A histidine sits at the heart of this site on Norrin, in a loop that continues through proline, leucine and tyrosine beside a set of β-strands. The binder is a nanobody that meets both the loop and the strands.

Norrin sequence: MRNHVLAASISVLSLLAIMGDTDSKMDSAFMLDSDPGRCMRHHYVDSISHPLYKCSSKMVLLARCEGHCSQPSRSEPLVSFSTVLKQPFRSTCHCCRPQTSKLKALRLRCSGGMRLTATYRYILSCHCEECSS

Starting nanobody: QVQLVESGGGLVQPGGSLRLSCAASRSITSFYSVGWYRQAPGKERESVASHLPRGILVYADSVKGRFTISRDNAKNTVYLQMNSLKPEDTAVYYCTTYDNRTGESSWGQGTQVTVSS

The two are predicted to dock like this:
């Protein structure tokens, strides 16, 4: 009985939930740990060497973002009041991308006494964000 | 196959800055690496900066902290920002690409950078 009254109020509260989500289920639903294919950070080991010098390779632990995003993709017609319509559709999609990272460095010793320093981003967290075209 | 055209070289005083550009005739995202080499008179060509896969940047220790490689994939352009220039940075700078599927590298004609007072 109270849930049915809340359901009627939920229509109004759904607007409030969109603006300032007090429904913890919505946040939890988007971060379900039971979806092993969701956008996540994954570790892998690789080696770093220079392609054009003979350098000592260095094994390094790297991270990448991969997985699907639950946000739907959408394409809809663009309405233009210009005589030139450059893009007939507006499309939105979500991509699994790094959210935070830190810079790491390592030294490579190469033939001929050349010393190179490789720098790379080590991914700390991943998230879904709108693709930029 | 790919044509590489460097620009932005010139004469600059010590402590000055230059930005080199390298326009490629096709997409630079198809290459394993893009980068910059230099050759000073009487010296062998040396790697300066390289942009490898996964955002890995490689610098010669002599330029680390002063030079920054970057690229604009939409414009098929590679850049080298050179700050705090020293006379020993005087050289011809070459843009390079490496395609690991064919084993081929490509080189531009070079742009002269001269650092002197």
């Amino acid at each position: 009985m109270r849930n049915h009254v809340l359901a009627a109020s939920i229509s109004v509260l759904s607007l409030l939930a969109i603006m300032g989500d007090t429904d913890s289920k919505m946040d939890s639903a988007f971060m379900l740990d039971s979806d092993p294919g969701r956008c996540m950070r994954h570790h892998y080991v690789d080696s770093i060497s220079h392609p054009l010098y003979k350098c000592s390779s260095k094994m390094v632990l790297l991270a990448r973002c991969e997985g699907h995003c639950s946000q739907p993709s959408r394409s809809e017609p663009l309405v233009s009041f210009s005589t030139v319509l450059k893009q007939p559709f507006r499309s939105t999609c979500h991509c699994c991308r790094p959210q935070t990272s830190k810079l790491k460095a390592l030294r490579l010793r190469c033939s001929g006494g050349m010393r190179l320093t490789a720098t790379y981003r080590y991914i700390l967290s991943c998230h879904c964000e709108e693709c930029s075209s | 196959q790919v044509q590489l055209v460097e620009s932005g070289g010139g004469l600059v005083q010590p402590g000055g800055s230059l930005r080199l550009s390298c326009a490629a005739s096709r997409s630079i995202t198809s290459f394993y690496s893009v980068g910059w080499y230099r050759q000073a008179p009487g010296k062998e060509r040396e790697s300066v900066a390289s942009h490898l896969p996964r955002g890995i940047l490689v610098y010669a220790d002599s330029v680390k902290g002063r030079f920054t490689i970057s690229r604009d994939n939409a414009k098929n352009t590679v850049y080298l920002q050179m700050n705090s220039l020293k006379p020993e940075d005087t050289a011809v700078y070459y843009c390079t690409t490496y395609d690991n599927r064919t084993g081929e590298s490509s080189w531009g004609q070079g742009t002269q950078v001269t650092v002197s007072s």

The complexes are modelled and the binding outcomes predicted from them, so neither is measured. Numbering is sequential along each chain, not an antibody scheme.

At the start, binder residues 57, 59 and 61 pair backbone to backbone with Norrin's Thr119, Thr117 and Arg115. The binder's Arg54 and Asp61 form salt bridges with Norrin's Asp46 and Arg107, while its Tyr32, Tyr37 and Tyr98 lie against the loop.

## Variant 1: Y32W and R54Y

Tyr32 in CDR1 rests on Norrin's Pro51, and Arg54 in CDR2 pairs with its Asp46. Given Y32W and R54Y, the model expects diminished binding. No reliable pose emerges. Losing the salt bridge is a plausible cost, though the tryptophan may contribute.

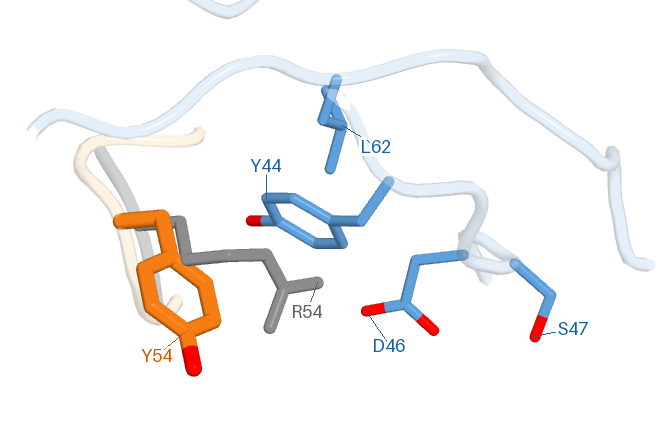
R54Y on the parent's pose, old side chain gray and new orange, with Norrin's Tyr44 and Asp46 in blue. Dashes in these pictures mark polar contacts in a single prediction; a bond that most other predictions lack is treated as absent in the text.

## Variant 2: S50Y and Y98W

The binder's Ser50 hydrogen-bonds to Norrin's His50, and Tyr98 in CDR3 covers the target's Pro51 and Leu52. With S50Y and Y98W, the binder is expected to bind less tightly. Its placement is uncertain, but either larger side chain could crowd the loop.

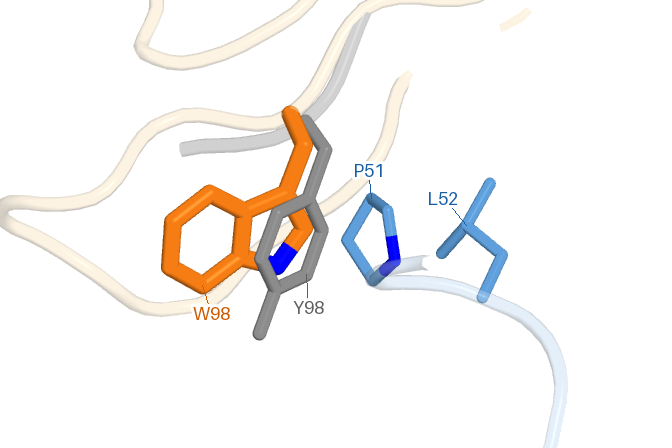
Y98W on the parent's pose, beside Norrin's Pro51 and Leu52.

## Variant 3: Y59W and S105T

Tyr59 bonds through its backbone to Norrin's Thr117, while Ser105 grazes Norrin's Leu52. Y59W with S105T is a probable wash in the model. Trp59 adds a hydrogen bond to the target's Thr119 and Thr105 settles against Leu52, but the binder's Leu57 loses one of its bonds to Thr119, perhaps cancelling the gains.

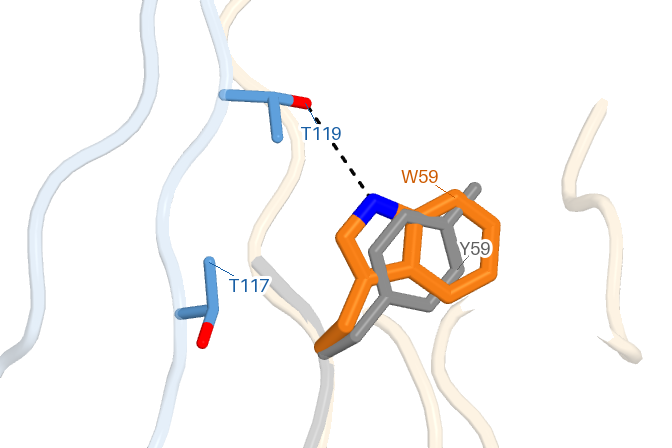
Y59W with Norrin's Thr117 and Thr119.

## Variant 4: I56V and L57R

Ile56 leans on Norrin's Ile48, and Leu57 pairs with its Thr119. For I56V with L57R, the predicted outlook is negative. The model gives no dependable contacts, though trimming a carbon from Ile56 may loosen the hydrophobic fit.

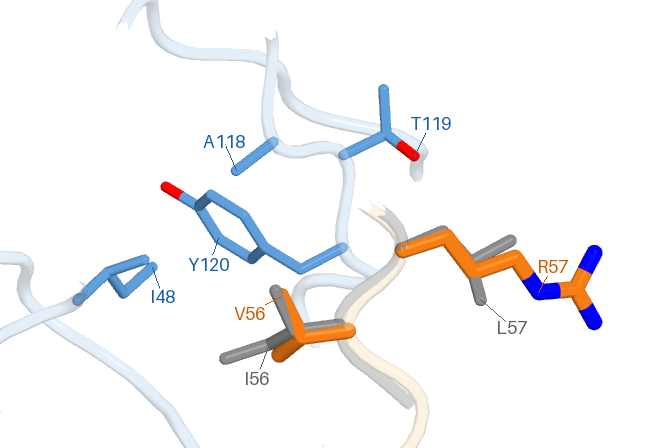
I56V and L57R on the parent's pose, near Norrin's Ile48 and Thr119.

## Variant 5: I56F

I56F alone puts a ring where isoleucine meets Norrin's Ile48. The substitution reduces predicted affinity and leaves the pose unsettled. Phenylalanine is also hydrophobic, so size or shape probably matters here.

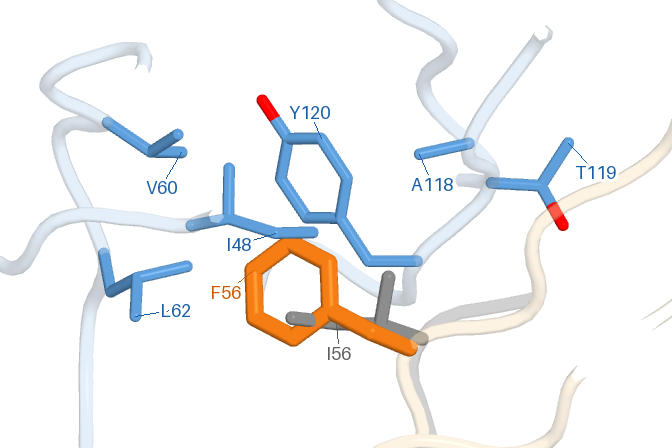
I56F among Norrin's Ile48, Val60, Leu62 and Tyr120.

## Variant 6: V58L and N100Y

Val58 sits against Norrin's His50, Leu116 and Ala118, whereas Asn100 in CDR3 has no stable partner. If V58L and N100Y are applied, binding is predicted to rise sharply, and this becomes the parent sequence.

Leu58 keeps His50 and Ala118, and Tyr100 reaches Norrin's Pro51. The binder's Tyr32 leaves that proline, its Tyr37 leaves Norrin's Leu52, and its Leu57 drops one bond to Thr119. Aromatic rings stack well on proline, which may explain part of the gain, but this variant cannot separate the changes.

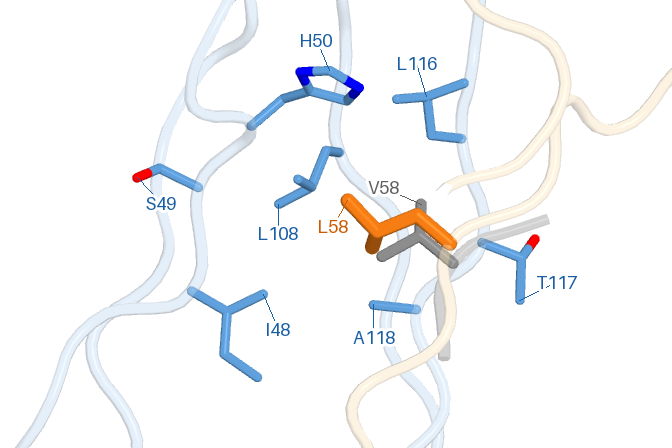
V58L with Norrin's His50, Leu116 and Ala118.

## Variant 7: L57I and Y98F

Leu57 holds Norrin's Thr119 by the backbone, and Tyr98 lies over its Pro51 and Leu52. Given L57I and Y98F, the model expects greatly diminished binding. Without a trustworthy pose, the cause could be the new β-branch, the missing hydroxyl or both.

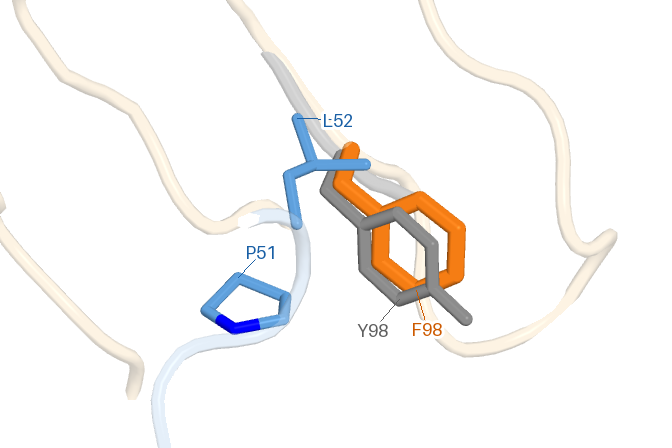
Y98F on the parent's pose, with Norrin's Pro51 and Leu52.

## Variant 8: S33Q

Ser33 in CDR1 only brushes Norrin's Pro51. With S33Q, the binder is expected to bind far less tightly. No clear arrangement results, possibly because glutamine has too little room so near the loop.

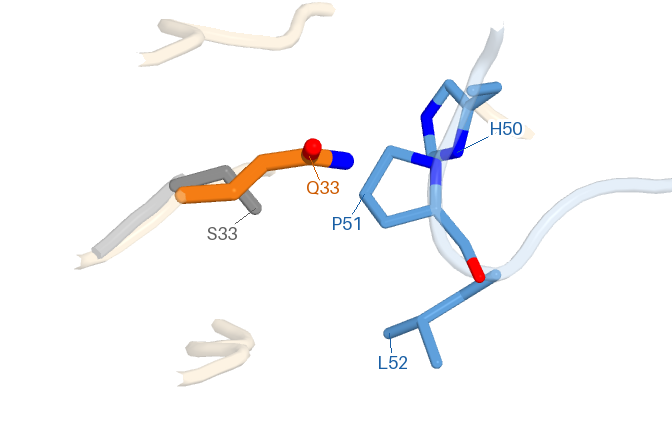
S33Q on the parent's pose, near Norrin's His50, Pro51 and Leu52.

## Variant 9: Y59M

Y59M puts a flexible chain in place of the tyrosine whose backbone pairs with Norrin's Thr117. The model calls it a probable improvement, and it joins the parent sequence. The backbone bond persists, the binder's Lys64 gains a hydrogen bond to Thr117, and Leu58 now reaches Norrin's Leu116. Methionine adds no contact itself, so removing the ring may let its neighbours settle.

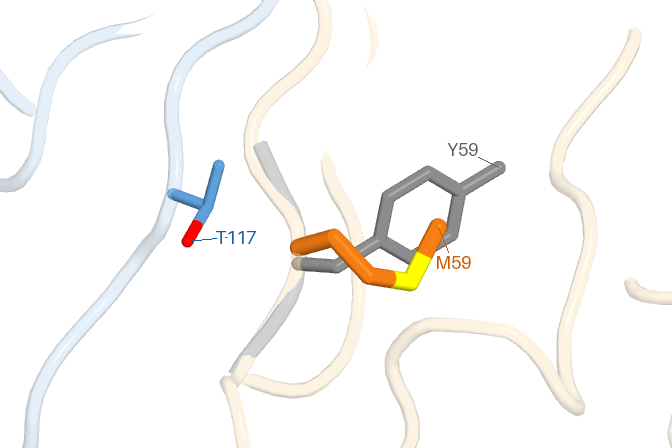
Y59M opposite Norrin's Thr117.

## Variant 10: S50G and L58F

The binder's Ser50 bonds to Norrin's His50, and Leu58 nestles among that histidine, Leu116 and Ala118. For S50G with L58F, the computed outlook is negative. Phe58 additionally touches Norrin's Ile48, Ser49 and Leu108, but Gly50 loses the hydrogen bond. Either that loss outweighs the extra packing, or the ring is too bulky.

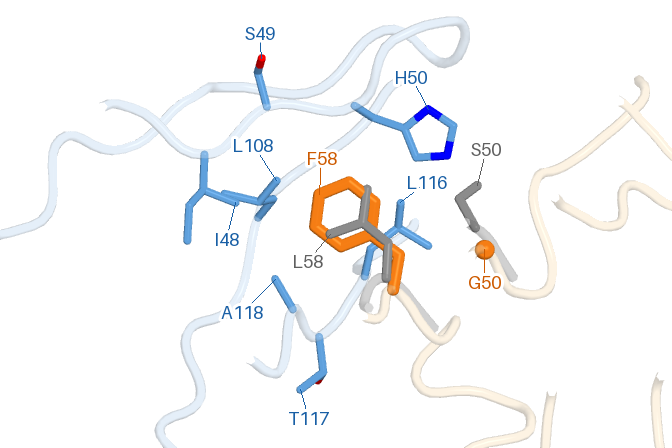
L58F and S50G with Norrin's Ile48, His50, Leu108 and Leu116.

## Variant 11: G55I and I56P

Gly55 skims Norrin's Thr119 and Tyr120, and Ile56 contacts its Ile48. Together, G55I and I56P greatly reduce predicted affinity, with no well-defined complex. Removing glycine and adding proline both restrict the backbone, which could distort CDR2 just ahead of the paired strand.

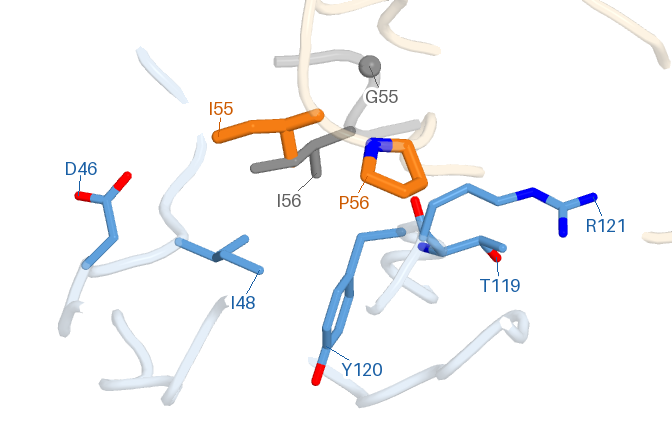
G55I and I56P on the parent's pose, near Norrin's Ile48, Thr119 and Tyr120.

## Variant 12: L57K and T97R

Leu57 pairs with Norrin's Thr119, and Thr97 lies at the fringe of its Leu52. If L57K and T97R are applied, predicted binding stays about flat. Lys57 keeps the backbone bond, and Arg97 makes no lasting contact. Position 57 seems to work mainly through its main chain.

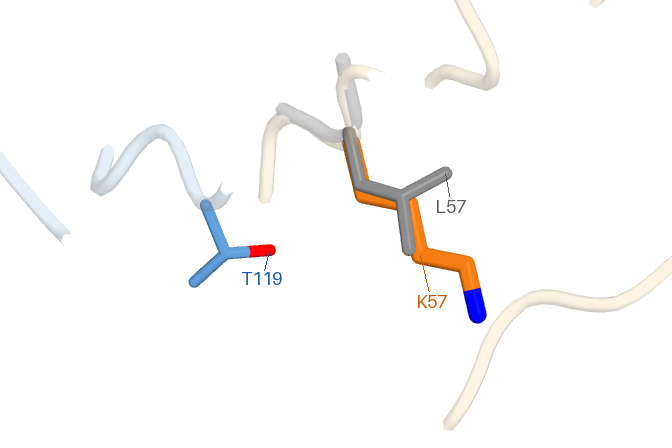
L57K opposite Norrin's Thr119.

## Variant 13: M59A

Met59 meets Norrin's Thr117 through its backbone. Given M59A, the model expects essentially unaltered binding. Ala59 retains that bond, although Leu58 slips off the target's Leu116. The earlier gain therefore probably owed more to removing tyrosine than to methionine itself or the Leu116 contact.

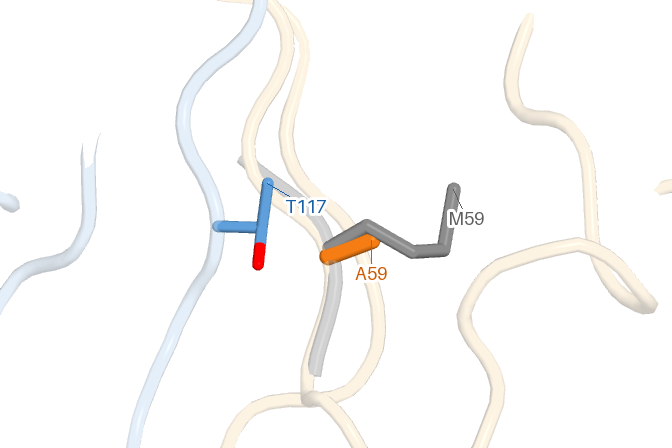
M59A beside Norrin's Thr117.

## Variant 14: S50H and Y98L

The binder's Ser50 bonds to Norrin's His50, and Tyr98 covers the adjoining Pro51 and Leu52. With S50H and Y98L, the binder is expected to bind less tightly. Both new residues keep those partners, but the binder's Tyr37 and Ser47 lose contacts with Norrin's Tyr53, and Leu58 leaves its Leu116. The loop may sit less well against the framework.

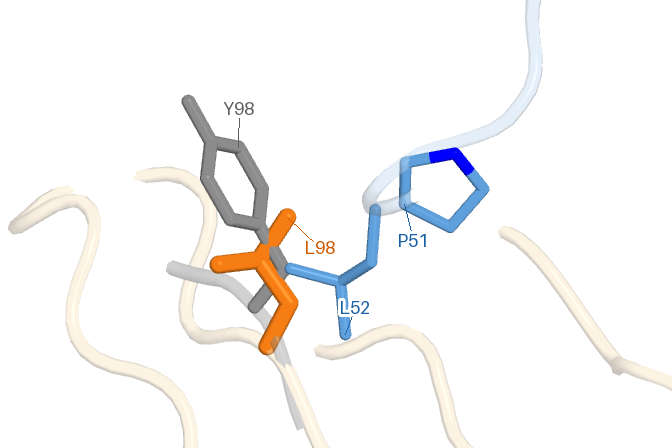
Y98L with Norrin's Pro51 and Leu52.

## Variant 15: L58G

L58G removes the side chain lying among Norrin's His50, Leu116 and Ala118. The prediction is a large impairment, with no convincing pose. Glycine probably leaves this largely hydrophobic hollow empty and may also slacken the strand.

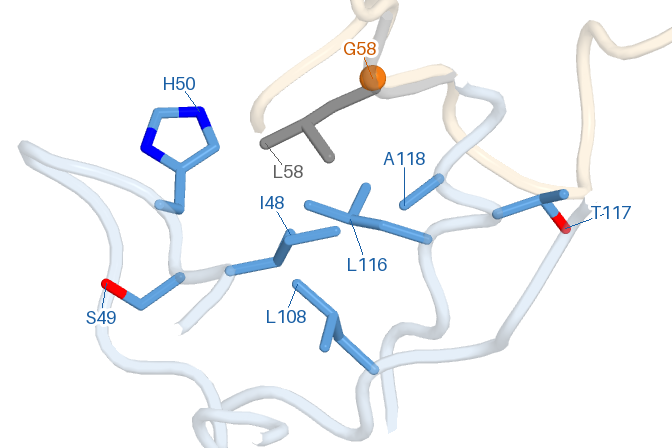
L58G on the parent's pose, with Norrin's His50, Leu116 and Ala118.

## Variant 16: M59Y and Y100G

Met59 pairs with Norrin's Thr117, and Tyr100 rests on its Pro51. For M59Y with Y100G, the predicted outlook is strongly negative. Gly100 loses the proline, the binder's Tyr32 returns to it, and the contacts gained with Y59M disappear. The drop is larger than reversing Y59M alone would suggest, implying that Tyr100 matters.

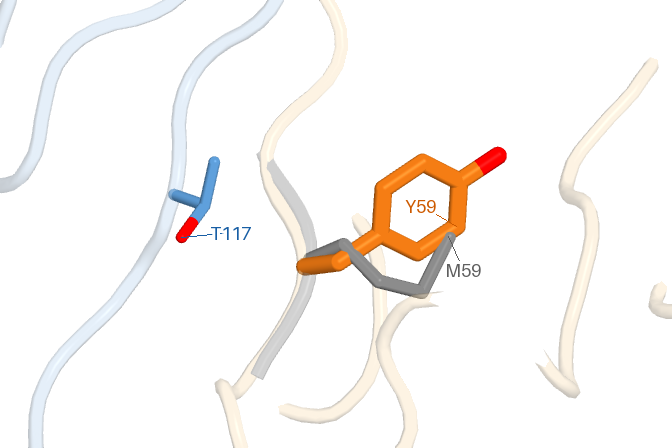
M59Y opposite Norrin's Thr117.

## Variant 17: L58M and T96M

Leu58 contacts Norrin's His50, Leu116 and Ala118, while Thr96 hardly reaches its Leu52. L58M with T96M is about neutral for predicted affinity. Met58 trades Leu116 for the target's Ser49 and Leu108, and Met96 takes over Leu52 from the binder's Ser105. Tyr37 loses its bond to Norrin's Tyr53, so gains and losses may balance.

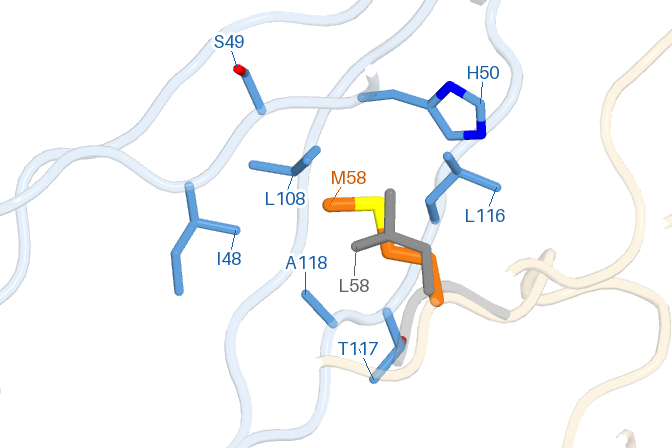
L58M among Norrin's Ser49, His50, Leu108 and Ala118.

## Variant 18: R54D and L58Y

Arg54 forms the salt bridge to Norrin's Asp46, and Leu58 fills the hollow beside its His50. If R54D and L58Y are applied, binding is predicted to fall steeply. The pose is unresolved, but aspartate would face a like charge, and tyrosine might force a hydroxyl into nonpolar surroundings.

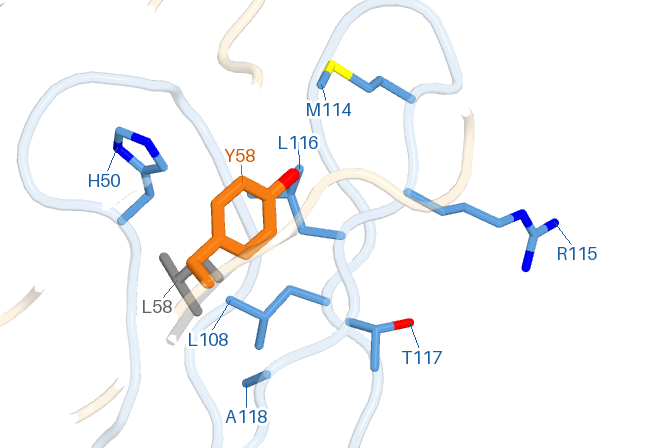
L58Y on the parent's pose, near Norrin's His50, Leu108 and Leu116.

## What Norrin asks of a binder

The best design carries V58L, Y59M and N100Y, and is predicted to bind far better than the start.

Final sequence: QVQLVESGGGLVQPGGSLRLSCAASRSITSFYSVGWYRQAPGKERESVASHLPRGILLMADSVKGRFTISRDNAKNTVYLQMNSLKPEDTAVYYCTTYDYRTGESSWGQGTQVTVSS

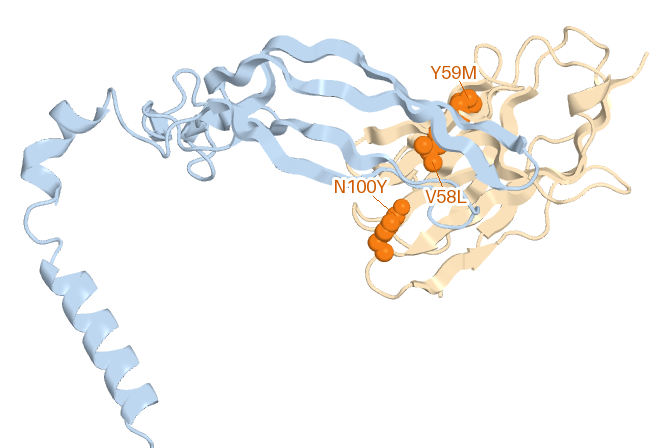
The final complex, with Norrin pale blue, the binder pale orange and the side chains changed from the start as orange spheres.

The predictions favor a binder whose residues 57, 59 and 61 pair with Norrin's strand from Arg115 to Thr119. Position 57 appears to accept leucine or lysine, and 59 does better with methionine or alanine than with tyrosine. Between them, 58 suits a medium-sized hydrophobic chain, leucine or perhaps methionine. Ile56 is best kept against Norrin's Ile48, and the binder's Arg54 and Asp61 supply complementary charges, although Asp61 is never varied.

At Norrin's loop, the favored binder keeps Ser50 on the histidine, Tyr98 and Tyr100 on the proline, and framework Tyr37 and Ser47 on the tyrosine. The clearest things to avoid are glutamine at 33, phenylalanine at 56 and glycine at 58. Rings at 58, an acid at 54, a stiffened backbone at 55 and 56, and replacements at 50 or 98 also fare poorly, though that evidence comes only from paired changes.